# Minibinder edits against a PqqD family protein

The binder covers a surface that runs from a group of β-strands, across an acidic loop, and onto neighboring helices. That surface belongs to a PqqD family protein from Gammaproteobacteria, and the sequence shown may be a single domain. All structures and outcomes here come from computation, and none is an experimental measurement.

Target sequence: MNHLQSIIGRATQVCYTQIAHDEIVILNPIDENFYHLNESAVDLWLSLETPKTVLELAQVLAKKYAGHAKLYQQDVIDWIDDTKQKGILITMENVNATTHA

Starting binder, 85 residues: MSAAELRELGFSESTVEFLYSSPEIKLIARMVREGEVTPEEWAEGLLEVVRERAAAGLPPISFAEYIAVLRRKRRERLRREGLLQ

This is the structural model for those sequences.
Amino acid sequence: MNHLQSIIGRATQVCYTQIAHDEIVILNPIDENFYHLNESAVDLWLSLETPKTVLELAQVLAKKYAGHAKLYQQDVIDWIDDTKQKGILITMENVNATTHA
Amino acid sequence: MSAAELRELGFSESTVEFLYSSPEIKLIARMVREGEVTPEEWAEGLLEVVRERAAAGLPPISFAEYIAVLRRKRRERLRREGLLQ
Repeated sequence: MNHLQSIIGRATQVCYTQIAHDEIVILNPIDENFYHLNESAVDLWLSLETPKTVLELAQVLAKKYAGHAKLYQQDVIDWIDDTKQKGILITMENVNATTHA
Repeated sequence: MSAAELRELGFSESTVEFLYSSPEIKLIARMVREGEVTPEEWAEGLLEVVRERAAAGLPPISFAEYIAVLRRKRRERLRREGLLQ
């Protein structure tokens, strides 16, 4: 139910470099793998310089590629799930989500 | 953009492509993991090889050249730090 409100961030141990406008290479030193991101995945990765909710990530795509964020939500969820499985994204915990609210 | 278009752009079964499954990729990754090469050297070295090969009209990546660049950067750093004998 709260997938859209999940906060997503980059794993802290990875490093990356942008080798072209639409290409990023990521190294995860823990699993000793390189990962290649292209096109819209680059947009999502760059926006995650600061943590963002799943909904905010869908909004990034909607803003750049036109259309309503709802059109992108499932694809963003699928990308997040695949990319978390590779250990280069994490779901962040809301530290004070219950503070007096 | 449609879900199909996003899948063609990298949102398919695996949206994070594993560039290579080769001993050279594992060696380079291990060099960073074990601290032989810093993440900054990894990134600078990759960009250097990609740029030089593009300027020469060659394929973007030669792993032998990349490993050599990384080892040179490591030696230069160790000399600056007084750690190379």

At the start, binder helix 4 lies on the target's strands, and helix 3 faces target Phe34 and the loop holding Glu32. The binder's first two helices reach the target's helices, while its short strand runs near target Phe34. Each trial edits the baseline, the best design so far, and is compared with it.

## Trial 1: Lys26Leu

Binder Lys26, in helix 3, rests against target Glu32. With leucine there, computed binding goes down, and no reliable pose emerges. Losing a positive charge beside an acidic loop is a plausible cause.

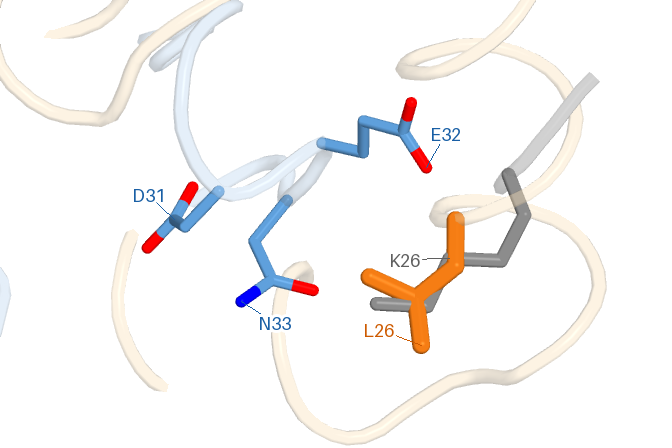
Lys26Leu overlaid on the baseline pose near target Asp31, Glu32 and Asn33, with the old side chain gray, the new one orange and target residues blue. Each close-up shows one of several predicted models, with close polar atoms joined by dashes; only those that persist from model to model count as bonds in the text.

## Trial 2: Arg30Phe

One helical turn along, binder Arg30 forms a salt bridge with target Glu32. Phenylalanine sends computed binding down. The placement is uncertain, but an aromatic ring probably makes a poor neighbor for this carboxylate.

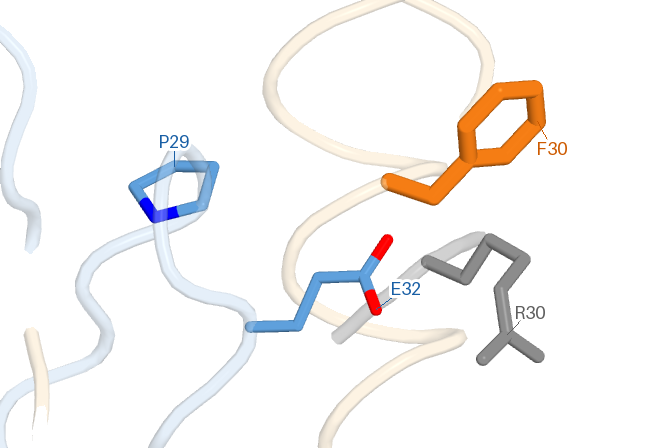
Arg30Phe overlaid on the baseline pose near target Pro29 and Glu32.

## Trial 3: Phe11Leu and Pro39Glu

Binder Phe11, in helix 2, touches target Leu44, Asp75 and Trp79, while Pro39, in helix 4, meets target Cys15. Computed binding goes down for the pair. With two distant patches changed and no dependable pose, neither edit can be singled out.

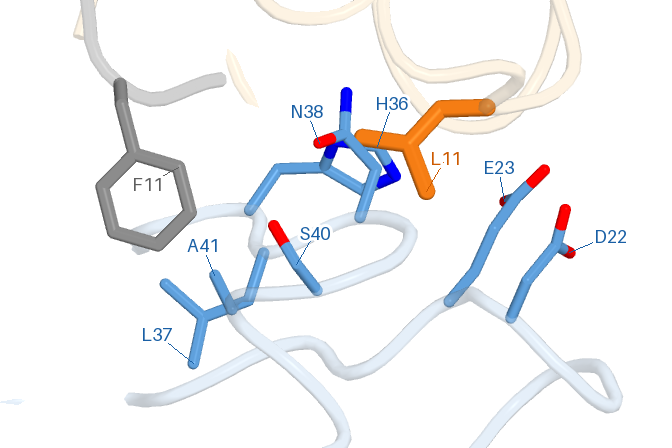
Phe11Leu overlaid on the baseline pose near target His36, Leu37, Asn38, Ser40 and Ala41.

## Trial 4: Ile28His and Val32Ala

In binder helix 3, Ile28 contacts target Phe34 and Val32 contacts target Leu27. Together the edits lower computed binding and leave the pose unresolved. One adds polarity and the other removes bulk, so either could weaken this hydrophobic patch.

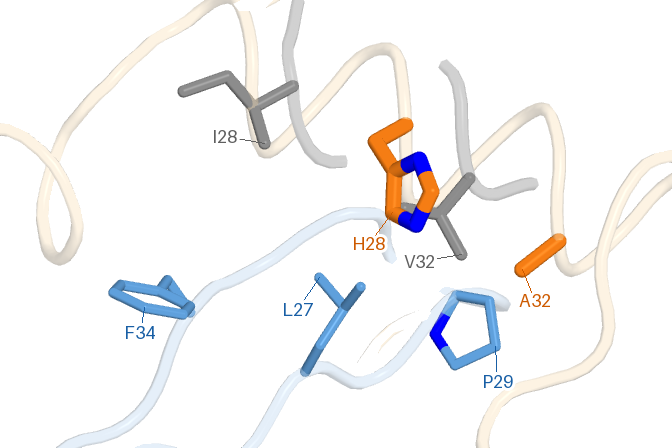
Ile28His and Val32Ala near target Leu27, Pro29 and Phe34.

## Trial 5: Val16Arg

Binder Val16, in the loop before the strand, sits against target Tyr35, Leu37, Thr83 and Ile88. Computed binding goes up with arginine, and this becomes the baseline. Arg16 trades that packing for a salt bridge to target Asp82; binder Phe11 gains target Leu61, and Lys26 leaves target Glu32. The long cation plausibly suits the acidic helix, though the rearranged contacts may also contribute.

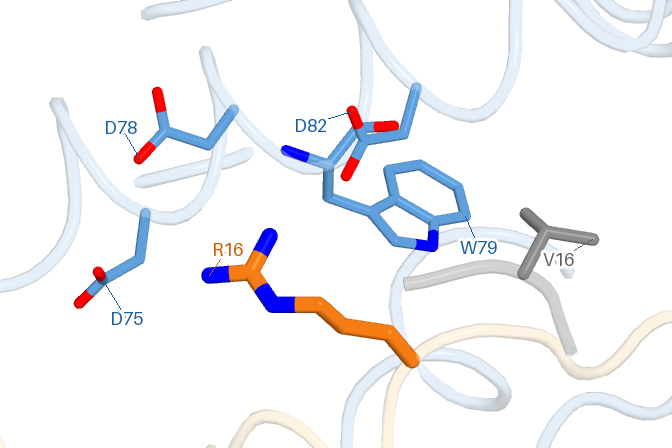
Val16Arg near target Asp75, Asp78, Trp79 and Asp82, with the old binder overlaid on the new pose.

## Trial 6: Arg16Lys

This edit keeps the positive charge that pairs binder Arg16 with target Asp82. Computed binding holds level, so arginine stays. Lys16 only grazes target His36, suggesting that the salt bridge is dispensable.

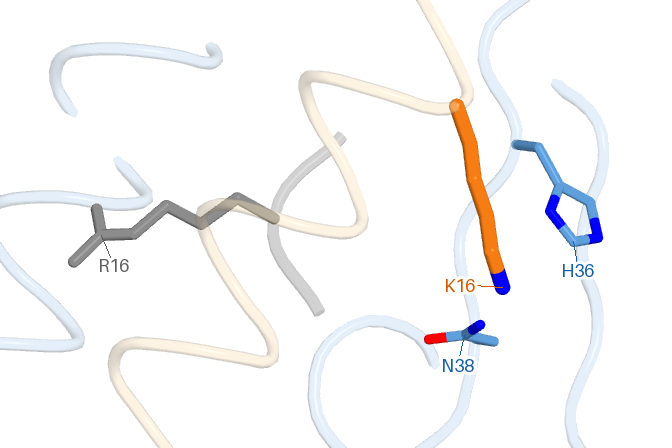
Arg16Lys near target His36 and Asn38, with the old binder overlaid on the new pose.

## Trial 7: Ala29Tyr

Binder Ala29, in helix 3, lies against target Glu32. Tyrosine drives computed binding sharply down. No trustworthy pose remains, and the likely problem is a large ring where the helix approaches the target closely.

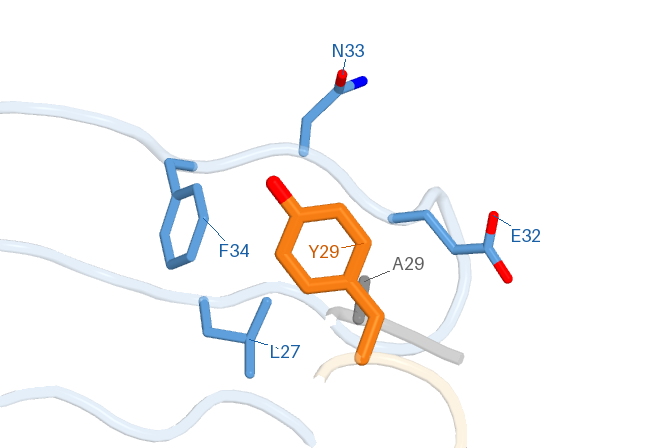
Ala29Tyr near target Leu27, Glu32, Asn33 and Phe34.

## Trial 8: Tyr20Ala and Leu47Phe

Tyr20, on the binder's strand, brushes target Asn33 and Phe34, and Leu47, in helix 4, rests on target Ile19. Computed binding goes down, with no clear placement. Removing one ring may cost packing and adding another may cause crowding, but the effects cannot be separated.

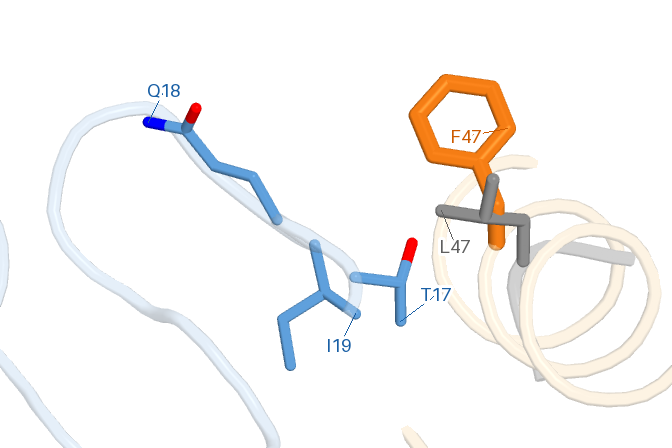
Leu47Phe near target Thr17, Gln18 and Ile19.

## Trial 9: Thr15Leu

Binder Thr15, in helix 2, makes only glancing contact with target Asn38, Ser40 and Ala41. Leucine leaves computed binding about the same and is not kept. The pose shifts: Leu15 reaches target Ile19, while binder Phe11 loses target Ser40 and Leu61. Gains and losses may cancel.

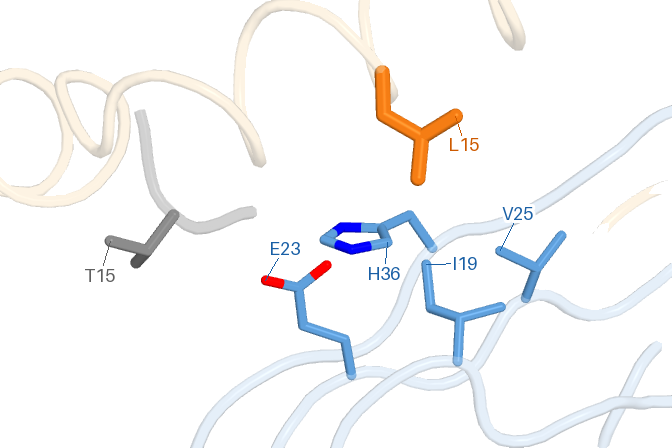
Thr15Leu near target Ile19, Glu23, Val25 and His36, with the old binder overlaid on the new pose.

## Trial 10: Leu19Val

On the binder's strand, Leu19 touches target Asn33 and Tyr35. Valine raises computed binding and joins the baseline. It only skims target Phe34 and Tyr35, and binder Arg30 loses its bridge to target Glu32, so the contacts do not explain the gain. Valine's preference for β-strands may help.

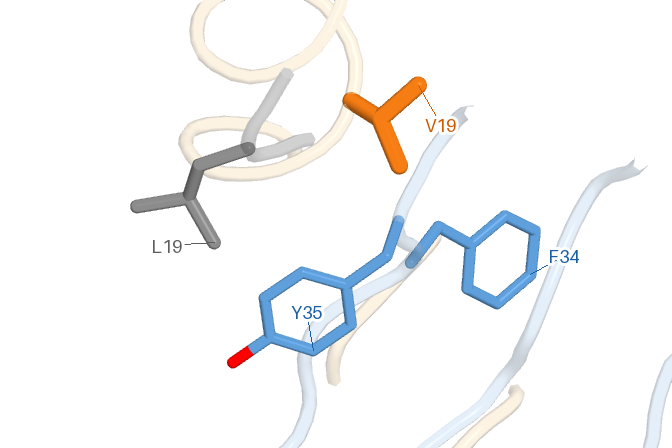
Leu19Val near target Phe34 and Tyr35, with the old binder overlaid on the new pose.

## Trial 11: Lys26Glu

Binder Lys26 again lies against target Glu32 in this baseline. Reversing its charge takes computed binding down. Glu26 keeps the contact but puts like charges together, and binder Ile25 loses target Asn33. As with leucine, the result suggests that a positive charge is useful here.

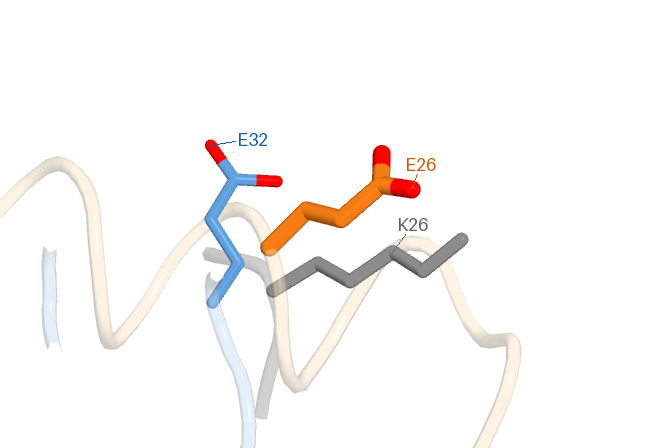
Lys26Glu beside target Glu32.

## Trial 12: Glu8Arg and Phe11Asp

Binder Glu8, in helix 1, has no consistent target partner, and Phe11 now only grazes target His36. Computed binding is essentially unchanged, and neither edit is kept. Arg8 forms a salt bridge with target Glu39, Asp11 finds no stable contact, and binder Arg30 regains its bridge to target Glu32. Added salt bridges do not guarantee a net predicted gain.

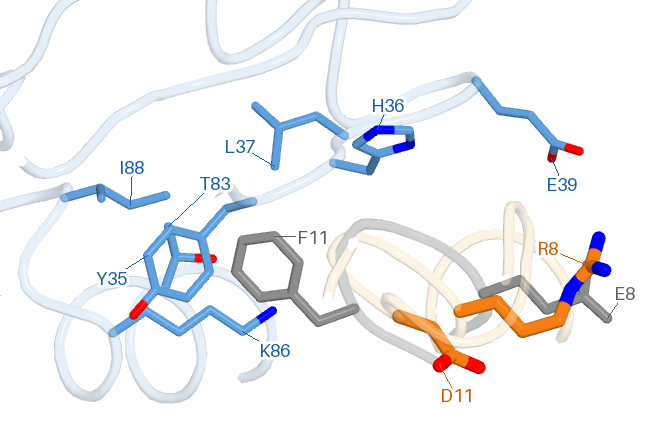
Glu8Arg and Phe11Asp with target Tyr35, His36, Leu37, Glu39 and Lys86.

## Trial 13: Thr15Leu and Phe18Arg

Binder Thr15 now brushes target His36, while Phe18, on the strand, has no lasting target contact. Computed binding goes up, and both edits carry forward. In a shifted pose, Arg18 makes a backbone-to-backbone hydrogen bond with target His36, and binder Tyr20 packs against that histidine. Leu15 has no steady partner. Better strand pairing may explain the gain, but Thr15Leu was tried alone only on an earlier baseline, so the credit stays with the pair.

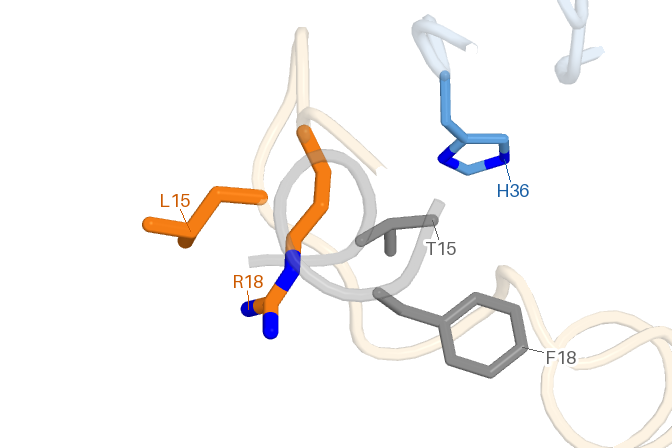
Thr15Leu and Phe18Arg with target His36, the old binder overlaid on the new pose.

## Trial 14: Ala29Ile

Binder Ala29, against target Glu32, is replaced by a branched aliphatic residue. Computed binding drops steeply, and the pose cannot be assigned with confidence. Isoleucine and tyrosine differ in chemistry but both outsize alanine, which points to a lack of room.

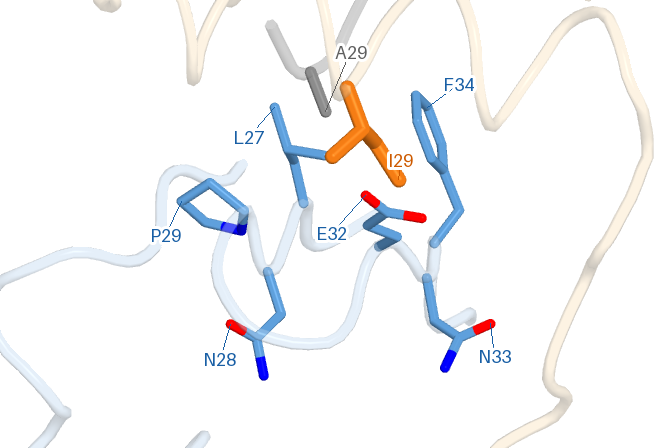
Ala29Ile near target Leu27, Pro29, Glu32 and Phe34.

## Trial 15: Glu17Pro

Glu17, in the binder's loop, touches target Leu37, hydrogen-bonds to Trp79 and Thr83, and forms a salt bridge with Lys86, but also lies near the like-charged Asp82. With proline, computed binding goes up, giving a new baseline. Pro17 nestles among target Tyr35, Leu37, Thr83, Lys86 and Ile88, and its backbone hydrogen-bonds to Lys86. A compact, uncharged residue probably suits this largely hydrophobic pocket and relieves the repulsion.

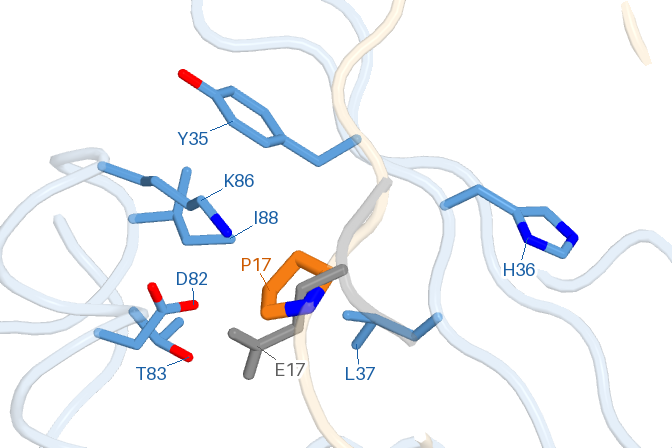
Glu17Pro among target Tyr35, Leu37, Asp82, Thr83, Lys86 and Ile88.

## Trial 16: Arg16Glu and Pro17Val

Binder Arg16 now rests on target Asp82, and Pro17 occupies the pocket at target Tyr35 and Leu37. Computed binding barely moves, so the baseline stands. Val17 retains target Tyr35, Leu37 and Lys86, Glu16 skims target His36 to Asn38, and binder Ser14 gains a backbone hydrogen bond with target Ser40. Neither arginine nor proline appears essential, though the new contact may compensate.

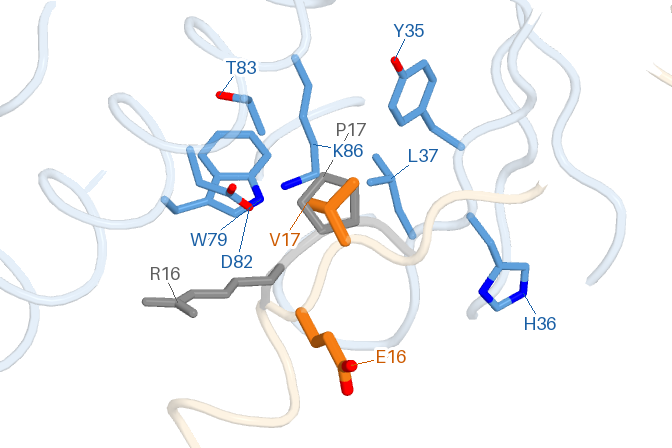
Arg16Glu and Pro17Val near target Tyr35, Leu37, Asp82 and Lys86.

## Trial 17: Tyr66Leu

From binder helix 5, Tyr66 contacts target Phe34. Leucine lifts computed binding and is kept. It preserves that contact, while binder Ala29 and Val32 both gain target Pro29. The smaller side chain may let helix 3 settle closer to the target's loop.

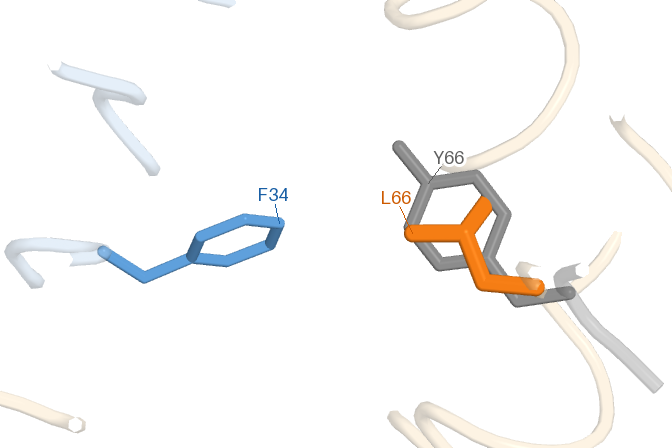
Tyr66Leu beside target Phe34.

## Trial 18: Leu15Met and Tyr20Lys

Binder Leu15 now packs against target Ser40, Ala41, Asp75 and Trp79, with a backbone hydrogen bond to Trp79. Binder Tyr20 pairs its backbone with that of target Phe34 and touches target His36. Computed binding stays about level, and the edits are not adopted. Met15 keeps Ser40 and Trp79, Lys20 loses His36, and both backbone hydrogen bonds survive, which may explain the tolerance.

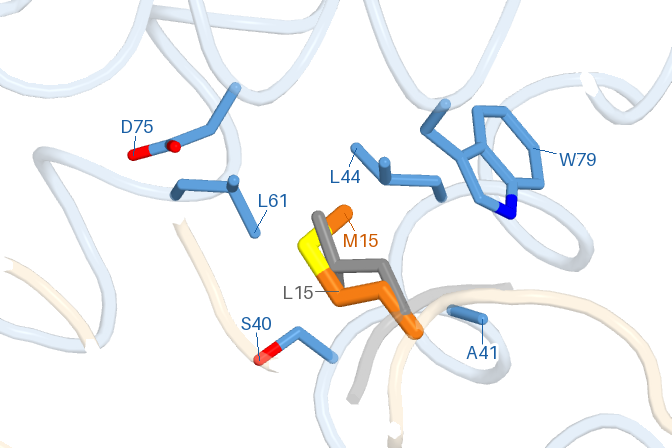
Leu15Met near target Ser40, Ala41, Asp75 and Trp79.

## The resulting design

The best design comes from trial 17 and carries Thr15Leu, Val16Arg, Glu17Pro, Phe18Arg, Leu19Val and Tyr66Leu. Its computed binding is far above that of the start, and its interface is predicted with confidence.

Final sequence: MSAAELRELGFSESLRPRVYSSPEIKLIARMVREGEVTPEEWAEGLLEVVRERAAAGLPPISFAELIAVLRRKRRERLRREGLLQ

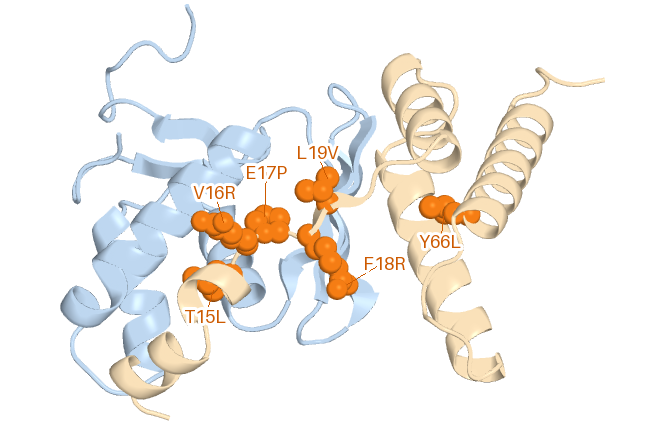
The final complex, with the target pale blue, the binder pale orange and side chains that differ from the start as orange spheres.

## What this target wants

The predictions favor a binder strand whose backbone at positions 18 and 20 pairs with target His36 and Phe34, with valine preferred over leucine at 19. Binder position 17 suits a compact, uncharged residue, such as proline or perhaps valine, against target Tyr35 and Leu37. Position 15 accommodates leucine or methionine at target Trp79, and position 16 appears fairly tolerant.

Hydrophobic side chains cover the target's strands in the modelled complex. Binder Trp42 spans target Cys15 to Thr17, Val25 to Leu27, and Phe34, while binder Leu46, Leu47 and Val50 meet target Ile19. Binder Ile25, Ile28, Phe63 and Leu66 surround target Phe34, with leucine favored over tyrosine at 66. Of these, only position 66 is tested alone.

Near target Glu32, the predictions favor keeping binder Lys26 and Arg30 and, most strongly, a small residue at 29. They weigh against bulk at 29, an acid or leucine at 26, phenylalanine at 30, and glutamate at 17 beside target Asp82.